# Side-chain swaps in a minibinder against RimM

An exposed protein surface that mixes hydrocarbon side chains, charges and backbone polar groups poses a chemical problem: a binder must cover the greasy parts while compensating any polar groups it strips of water. The site considered here, formed by strands, loops and a helix of ribosome maturation factor RimM from Prevotellaceae, was such a surface. All structures and binding effects described here were inferred by computation, not observed in experiments.

Target sequence: MIKQDEVYRIGRLGKAHGVKGELTFQVEDDVFDRVGADFLVVDMEGILVPFFMEAYRFRSNESALVTFEGIDTAEKAQSLVGHEVFFPRALSDGSSDHVSWNEILGFTVIDKATRLPLGILEHIDATTANLLFEIRTDTGETLLLPAHSDLIHHADMAARTIQMEIPHGLLDL

Starting 70-residue minibinder: SDDEEERRRAEEIAAERRKEAYKLARELVSKVPPSLVAPLQLGVDIARGGDVGAARTALWFVEALRDHLQ

In silico complex, binder last:
Amino acid sequence: MIKQDEVYRIGRLGKAHGVKGELTFQVEDDVFDRVGADFLVVDMEGILVPFFMEAYRFRSNESALVTFEGIDTAEKAQSLVGHEVFFPRALSDGSSDHVSWNEILGFTVIDKATRLPLGILEHIDATTANLLFEIRTDTGETLLLPAHSDLIHHADMAARTIQMEIPHGLLDL
Amino acid sequence: SDDEEERRRAEEIAAERRKEAYKLARELVSKVPPSLVAPLQLGVDIARGGDVGAARTALWFVEALRDHLQ
């Protein structure tokens, strides 16, 4: 069984197209293409299921069309519409050229200056040009920190930690 | 040829996977909660699809359902 902590989100399946089971794939992370993976993990009502890709093509940086082995009719494809897509952490290339924010969800955020933990990164709002990190502290409070890839250092995938440079004055407020 | 032998071997493996997926699905049909009926039905439909990739997807799907329920 694939467990939730073994994967991270890379997108969502969209509309079915045509009669052969082709699906829109809203791509948040193209790691599967970079590492030449032949499957995607789809969340089917809380169950993580590997679906092997028959073919795919990108339409843009954030959109692809995909077909899966065994999903060869519009009816079968409709069953996958809207489901979240995940990728195994163990198969990720950890690319420094293409930071995947979803890959670091659940990591301990360490203040680079003090070397002390701030808390657990629970959410990243990446809908705007500026990232917003939501960090749960050990007291249960939520810190909201504006973040930038230049501020993030020393990601350790095995320890599940990231070091973050905190802009001056944010923690004093 | 070696290509033909590989194809025959893959088809044999696929046939075994389909049989196993169907057997597991039959065991699960009375155990799944209402929210998992549609996923189980999809797994059965994929198993009936007949190609090599369909067979492995179907088996993985039904095994994941079984493991979720345990």

Each variant was made from, and compared with, the parent sequence, meaning the best design up to that point. All swaps were in the binder.

## 1. T57N

T57N replaced a threonine in binder helix 3 that rested on target F51. The variant was predicted to bind far worse and was dropped. No reliable complex was obtained, but losing the threonine methyl group beside an aromatic ring may have been costly in this background.

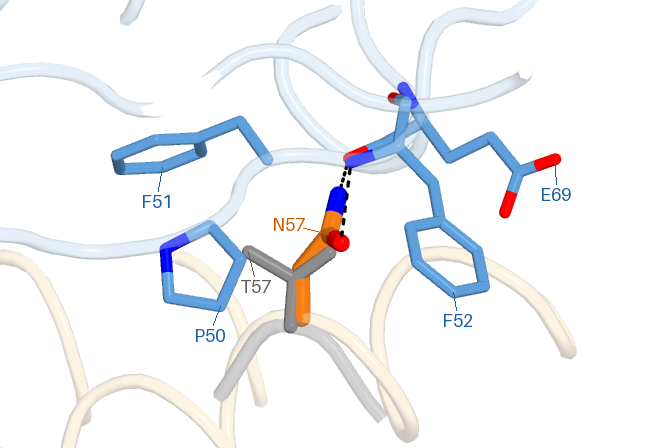
T57N beside target P50, F51, F52 and E69, with the old side chain gray, the new one orange and target residues blue. Each close-up shows one of several predicted models, with close polar atoms joined by dashes; some don't hold up in repeat predictions, and the text doesn't count them.

## 2. I46H

I46H altered a helix 2 isoleucine that lay against target loop residues G70 and I71. With this swap, binding was expected to be much poorer, and I46 stayed. The variant could not be placed with confidence. A flat, polar imidazole plausibly fitted this loop less well than a branched hydrocarbon.

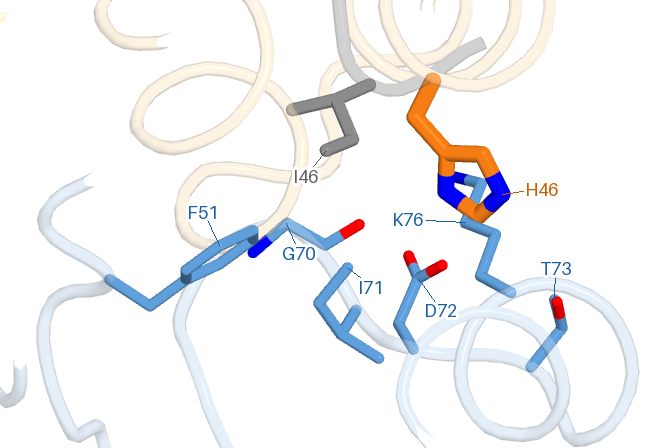
I46H, laid onto the parent's pose, near target F51, G70, I71 and K76.

## 3. G49R

G49R added a long, cationic side chain at a helix 2 glycine that only grazed target K76. In predicted binding, the variant was severely impaired, and it was discarded. Its contacts were unresolved, although crowding and repulsion from target K76 were both reasonable explanations.

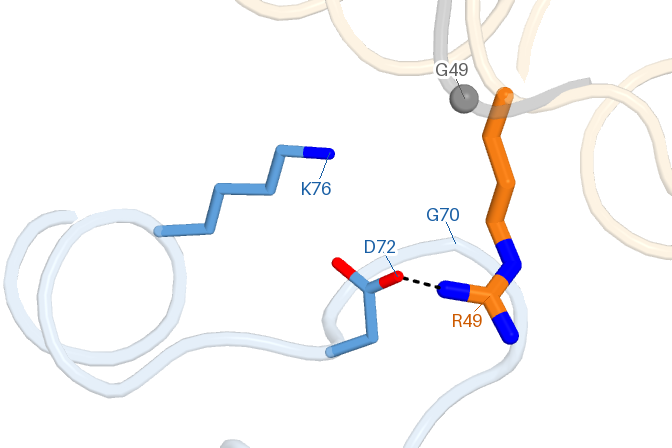
G49R with target G70, D72 and K76.

## 4. R56N

R56N shortened a helix 3 arginine that leaned on target F52 and formed a salt bridge with target E69. The computed outcome was a large loss of engagement, so R56 remained. No dependable binding mode emerged. Asparagine lacked the charge for the salt bridge and probably the reach to cover the ring.

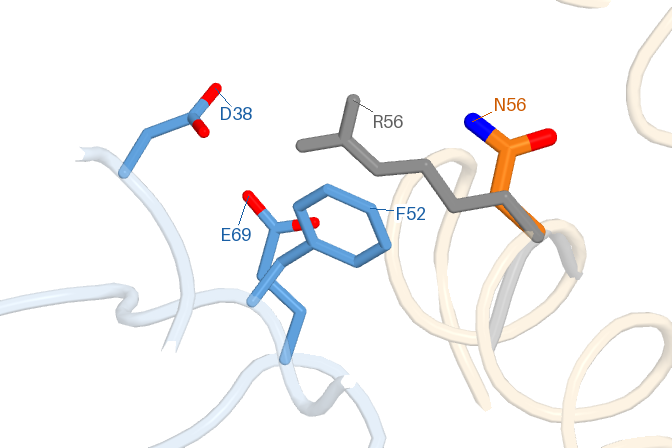
R56N, superposed on the parent's pose, with target D38, F52 and E69.

## 5. L65W

L65W enlarged a helix 3 leucine that touched target I47. Introducing it was predicted to weaken binding greatly, and it was not kept. The geometry of the complex was uncertain, but the indole may have been too bulky for this position.

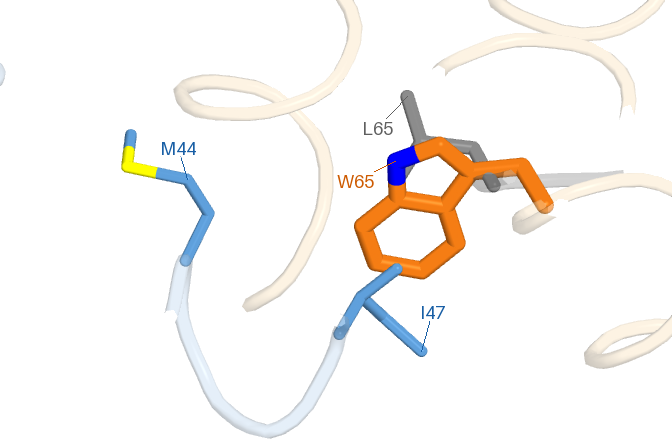
L65W near target M44 and I47.

## 6. R56Y/F61V

R56Y/F61V changed the arginine that met target F52 and E69, along with a helix 3 phenylalanine spanning target M44, V49 and F51. The variant was predicted to bind about equally well, and the parent sequence stood.

Binder Y56 lay against target P50 and F52 without the salt bridge, while binder V61 reached only target V49. Binder L42 gained contact with target F51, binder D51 met target E69, and binder W60 hydrogen-bonded to the backbone of target L48. Binder H68 left target I47. These gains and losses may have cancelled.

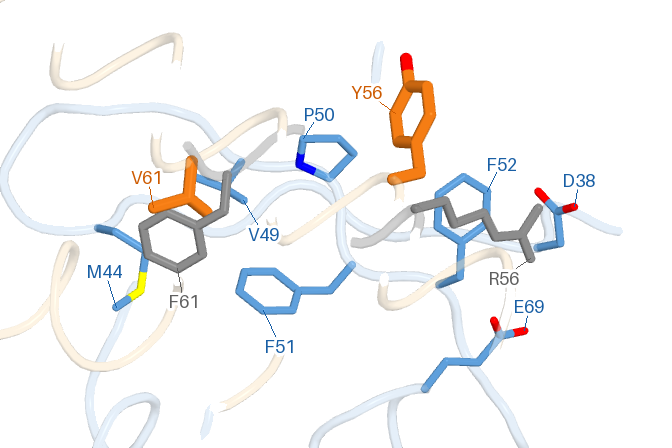
R56Y/F61V with target M44, V49, P50, F51, F52 and E69.

## 7. L65I

L65I exchanged the leucine beside target I47 for its isomer. With this swap, binding was expected to be better, and the variant became the parent sequence. Binder I65 touched the same target residue, so the contacts did not explain the gain. Together with L65W, the result suggested that shape mattered more here than added bulk.

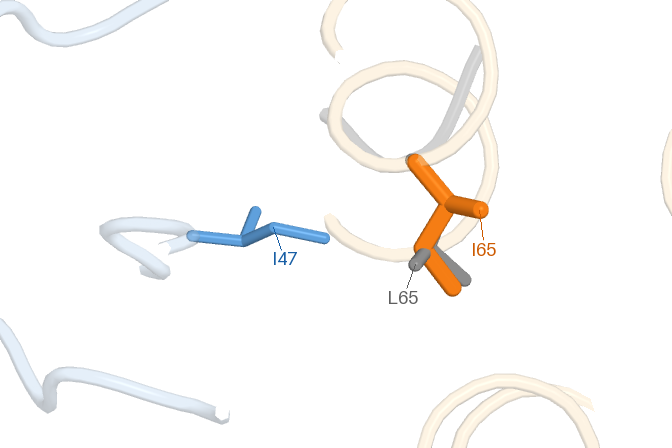
L65I next to target I47.

## 8. D45E/R56W

D45E/R56W lengthened a helix 2 aspartate whose backbone hydrogen-bonded to target K76, and replaced the arginine facing target F52 and E69. Modelled binding was essentially unchanged, and neither swap was retained.

Binder E45 kept the backbone bond, and binder W56 covered target F52 with no salt bridge. Binder I46 traded target G70 for F51, while binder D51 and the backbone of binder G53 engaged target E69. Binder L36 lost target I47, and binder F61 lost target F51. As with tyrosine, aromatic packing and nearby adjustments may have offset the missing charge.

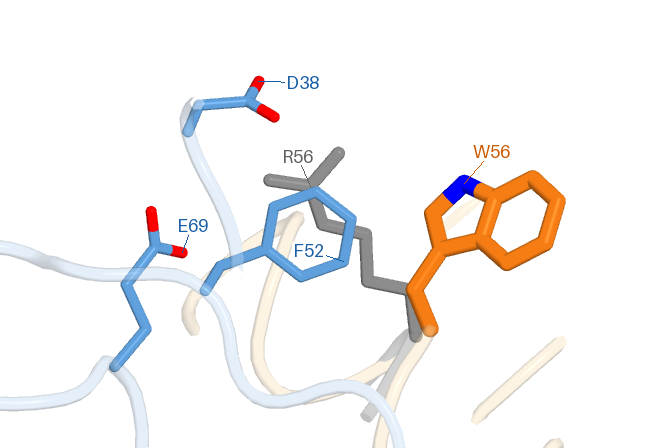
R56W with target D38, F52 and E69.

## 9. L36V

L36V trimmed a helix 2 leucine that contacted target I47. The predicted outcome was a loss of engagement, so L36 was kept. Binder V36 still reached target I47, but binder D45 lost its backbone bond to target K76, and binder W60 exchanged target I2 for F52. The shorter side chain may have let the binder settle less favorably.

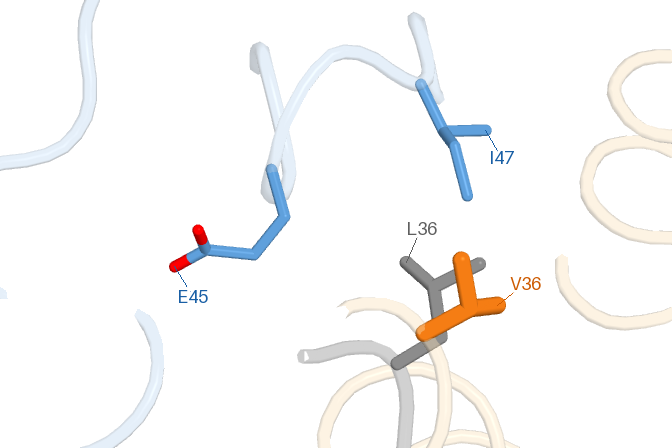
L36V beside target E45 and I47.

## 10. W60N

W60N put a small amide in place of a helix 3 tryptophan that lay on target I2 and P50. Introducing it was predicted to improve binding greatly, and it joined L65I in the parent sequence.

Binder N60 only brushed target P50 and F52, but binder T57 gained a hydrogen bond to the backbone of target E69. Removing the indole probably let helix 3 seat better, suggesting that a large residue can make contacts while hindering its neighbors.

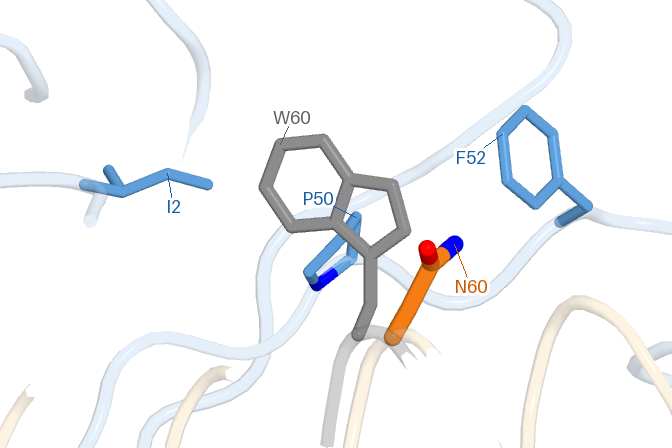
W60N with target I2, P50 and F52.

## 11. L42Q

L42Q introduced an amide at the helix 2 leucine nestled against target K76 and S79. The variant was predicted to bind far worse and was set aside. No trustworthy arrangement was found. Although both target residues were polar, their methylene groups may have favored a nonpolar partner.

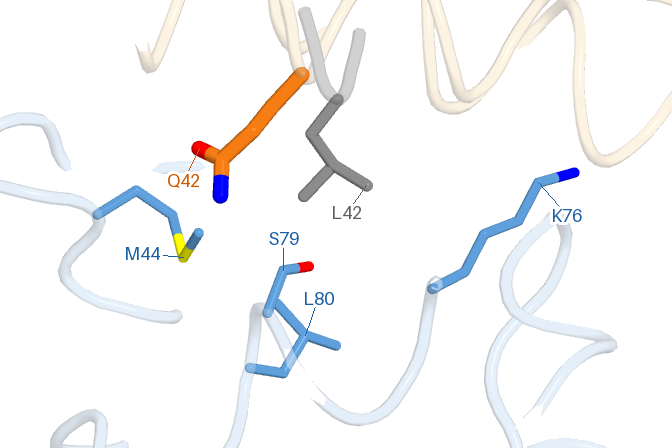
L42Q among target M44, K76, S79 and L80.

## 12. R56K/D67E

R56K/D67E preserved charge at two helix 3 positions: the arginine meeting target F52 and E69, and an aspartate touching target M1. Binding was expected to be much poorer, and the pair was dropped. With no reliable complex and neither swap tested alone, the cause remained open. Lysine may have been a poor substitute for the flat guanidinium group.

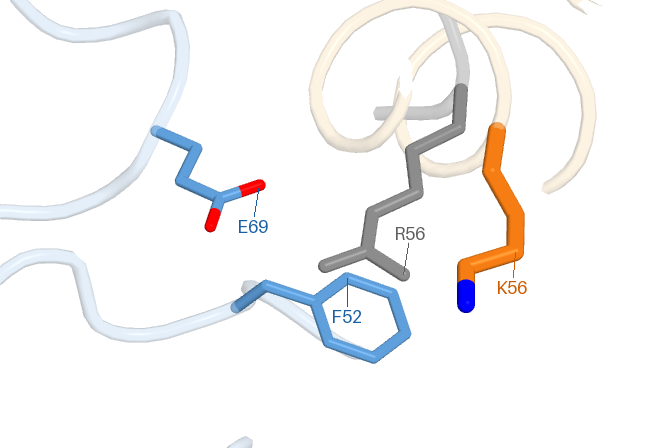
R56K facing target F52 and E69.

## 13. T57N

T57N was revisited in a parent sequence carrying W60N/L65I, where the threonine touched target F51 and bonded to the backbone of target E69. Predicted binding was improved, and the swap was carried forward.

Binder N57 contacted target F51 and F52 and hydrogen-bonded to the backbones of target F52 and E69. Binder P39 lost target E45, and a close like-charge pairing of binder D51 with target E54 disappeared. The same swap had been strongly disfavored in variant 1. Removal of the nearby binder W60 perhaps let the amide reach the target backbone, though the backgrounds also differed at position 65.

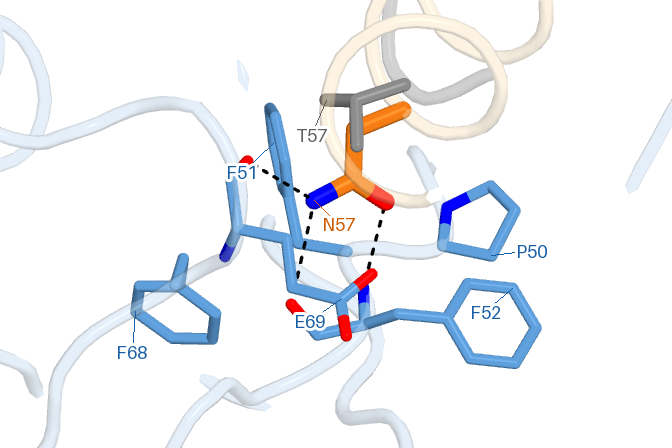
T57N with target P50, F51, F52, F68 and E69.

## 14. L42P

L42P placed proline at the leucine adjoining target K76 and S79. The computed outcome was a large loss of engagement, and L42 stayed. The bound geometry could not be established. Proline, lacking a backbone NH, may have distorted helix 2 besides removing the leucine's nonpolar reach.

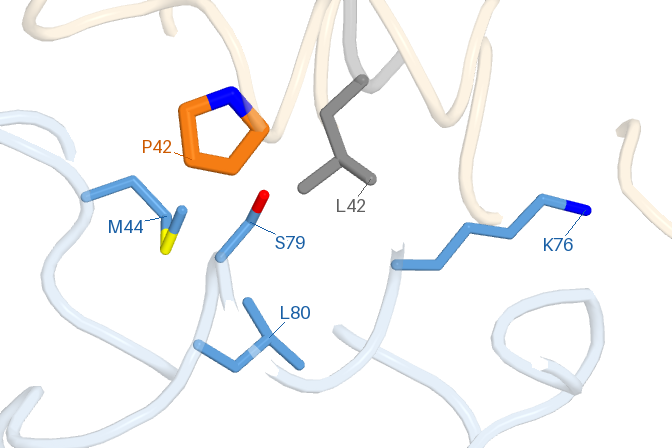
L42P, overlaid on the parent's pose, with target M44, K76, S79 and L80.

## 15. D51E/F61L

D51E/F61L extended a loop aspartate that had no persistent target contact and reduced the phenylalanine spanning target M44, V49 and F51. Introducing the pair was predicted to improve binding, and both swaps entered the parent sequence.

Binder L61 touched only target V49, and binder E51 lay near the like-charged target D72, neither an obvious benefit. However, binder L42 gained target L80, and binder N60 hydrogen-bonded to the backbone of target P50. Better overall seating was a plausible cause, but neither swap could be credited alone.

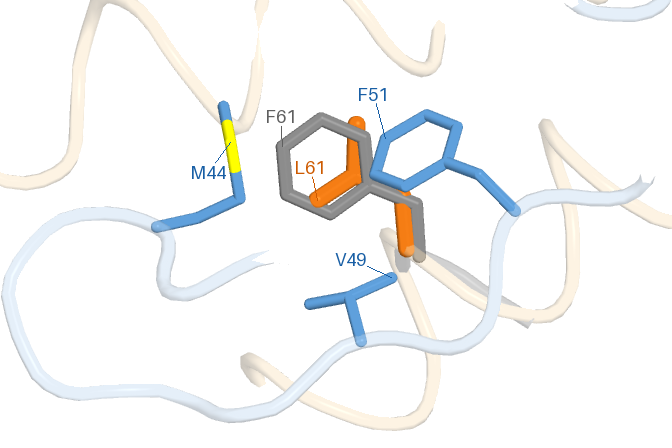
F61L beside target M44, V49 and F51.

## 16. E51D/L61Q

E51D/L61Q reverted the loop glutamate near target D72 and placed an amide at the leucine touching target V49. The variant was predicted to bind far worse and was not adopted. It gave no credible complex. Because earlier parent sequences had tolerated D51, a polar glutamine on a hydrophobic patch was the likelier cause, although it was not tested separately.

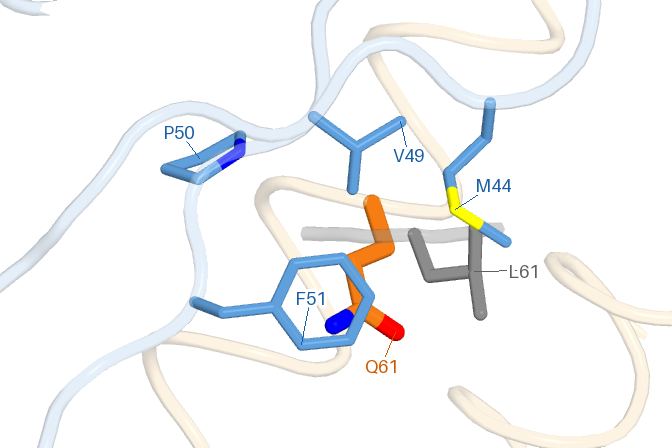
L61Q with target M44, V49, P50 and F51.

## Final design and preferences of the site

The best design was variant 15, carrying D51E/T57N/W60N/F61L/L65I. It had a confidently modelled interface and was predicted to bind far better than the start.

Final sequence: SDDEEERRRAEEIAAERRKEAYKLARELVSKVPPSLVAPLQLGVDIARGGEVGAARNALNLVEAIRDHLQ

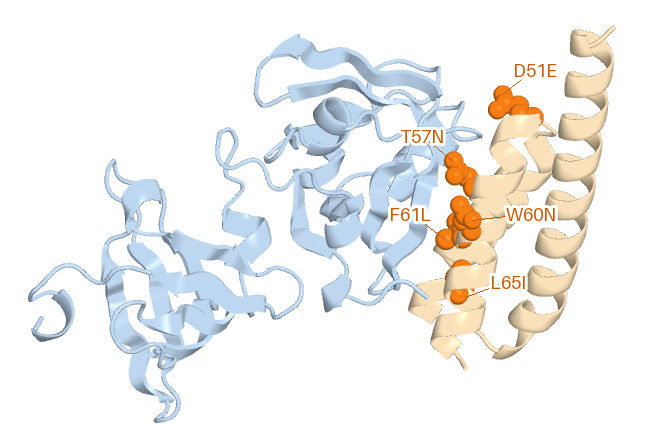
The final complex, with the target pale blue, the binder pale orange and side chains differing from the start as orange spheres.

The predictions favored medium-sized aliphatic side chains around a set of backbone hydrogen bonds. On helix 2, binder L36 covered target I47, binder L42 met target I71, K76, S79 and L80, and binder I46 lay on target G70 and I71. On helix 3, binder L61 covered target V49, and isoleucine was preferred at position 65, although it made no evident contact in the final complex.

Small amides were favored at binder positions 57 and 60, bonding to the backbones of target F52, E69 and P50, but N57 helped only in the background carrying W60N/L65I. Arginine at binder position 56 served both target F52 and E69, while aromatic replacements merely matched it in paired swaps.

The predictions argued against polar swaps at binder positions 42, 46 and probably 61, proline at 42, shortening at 36 or 56, arginine at 49, and tryptophan at 60 or 65.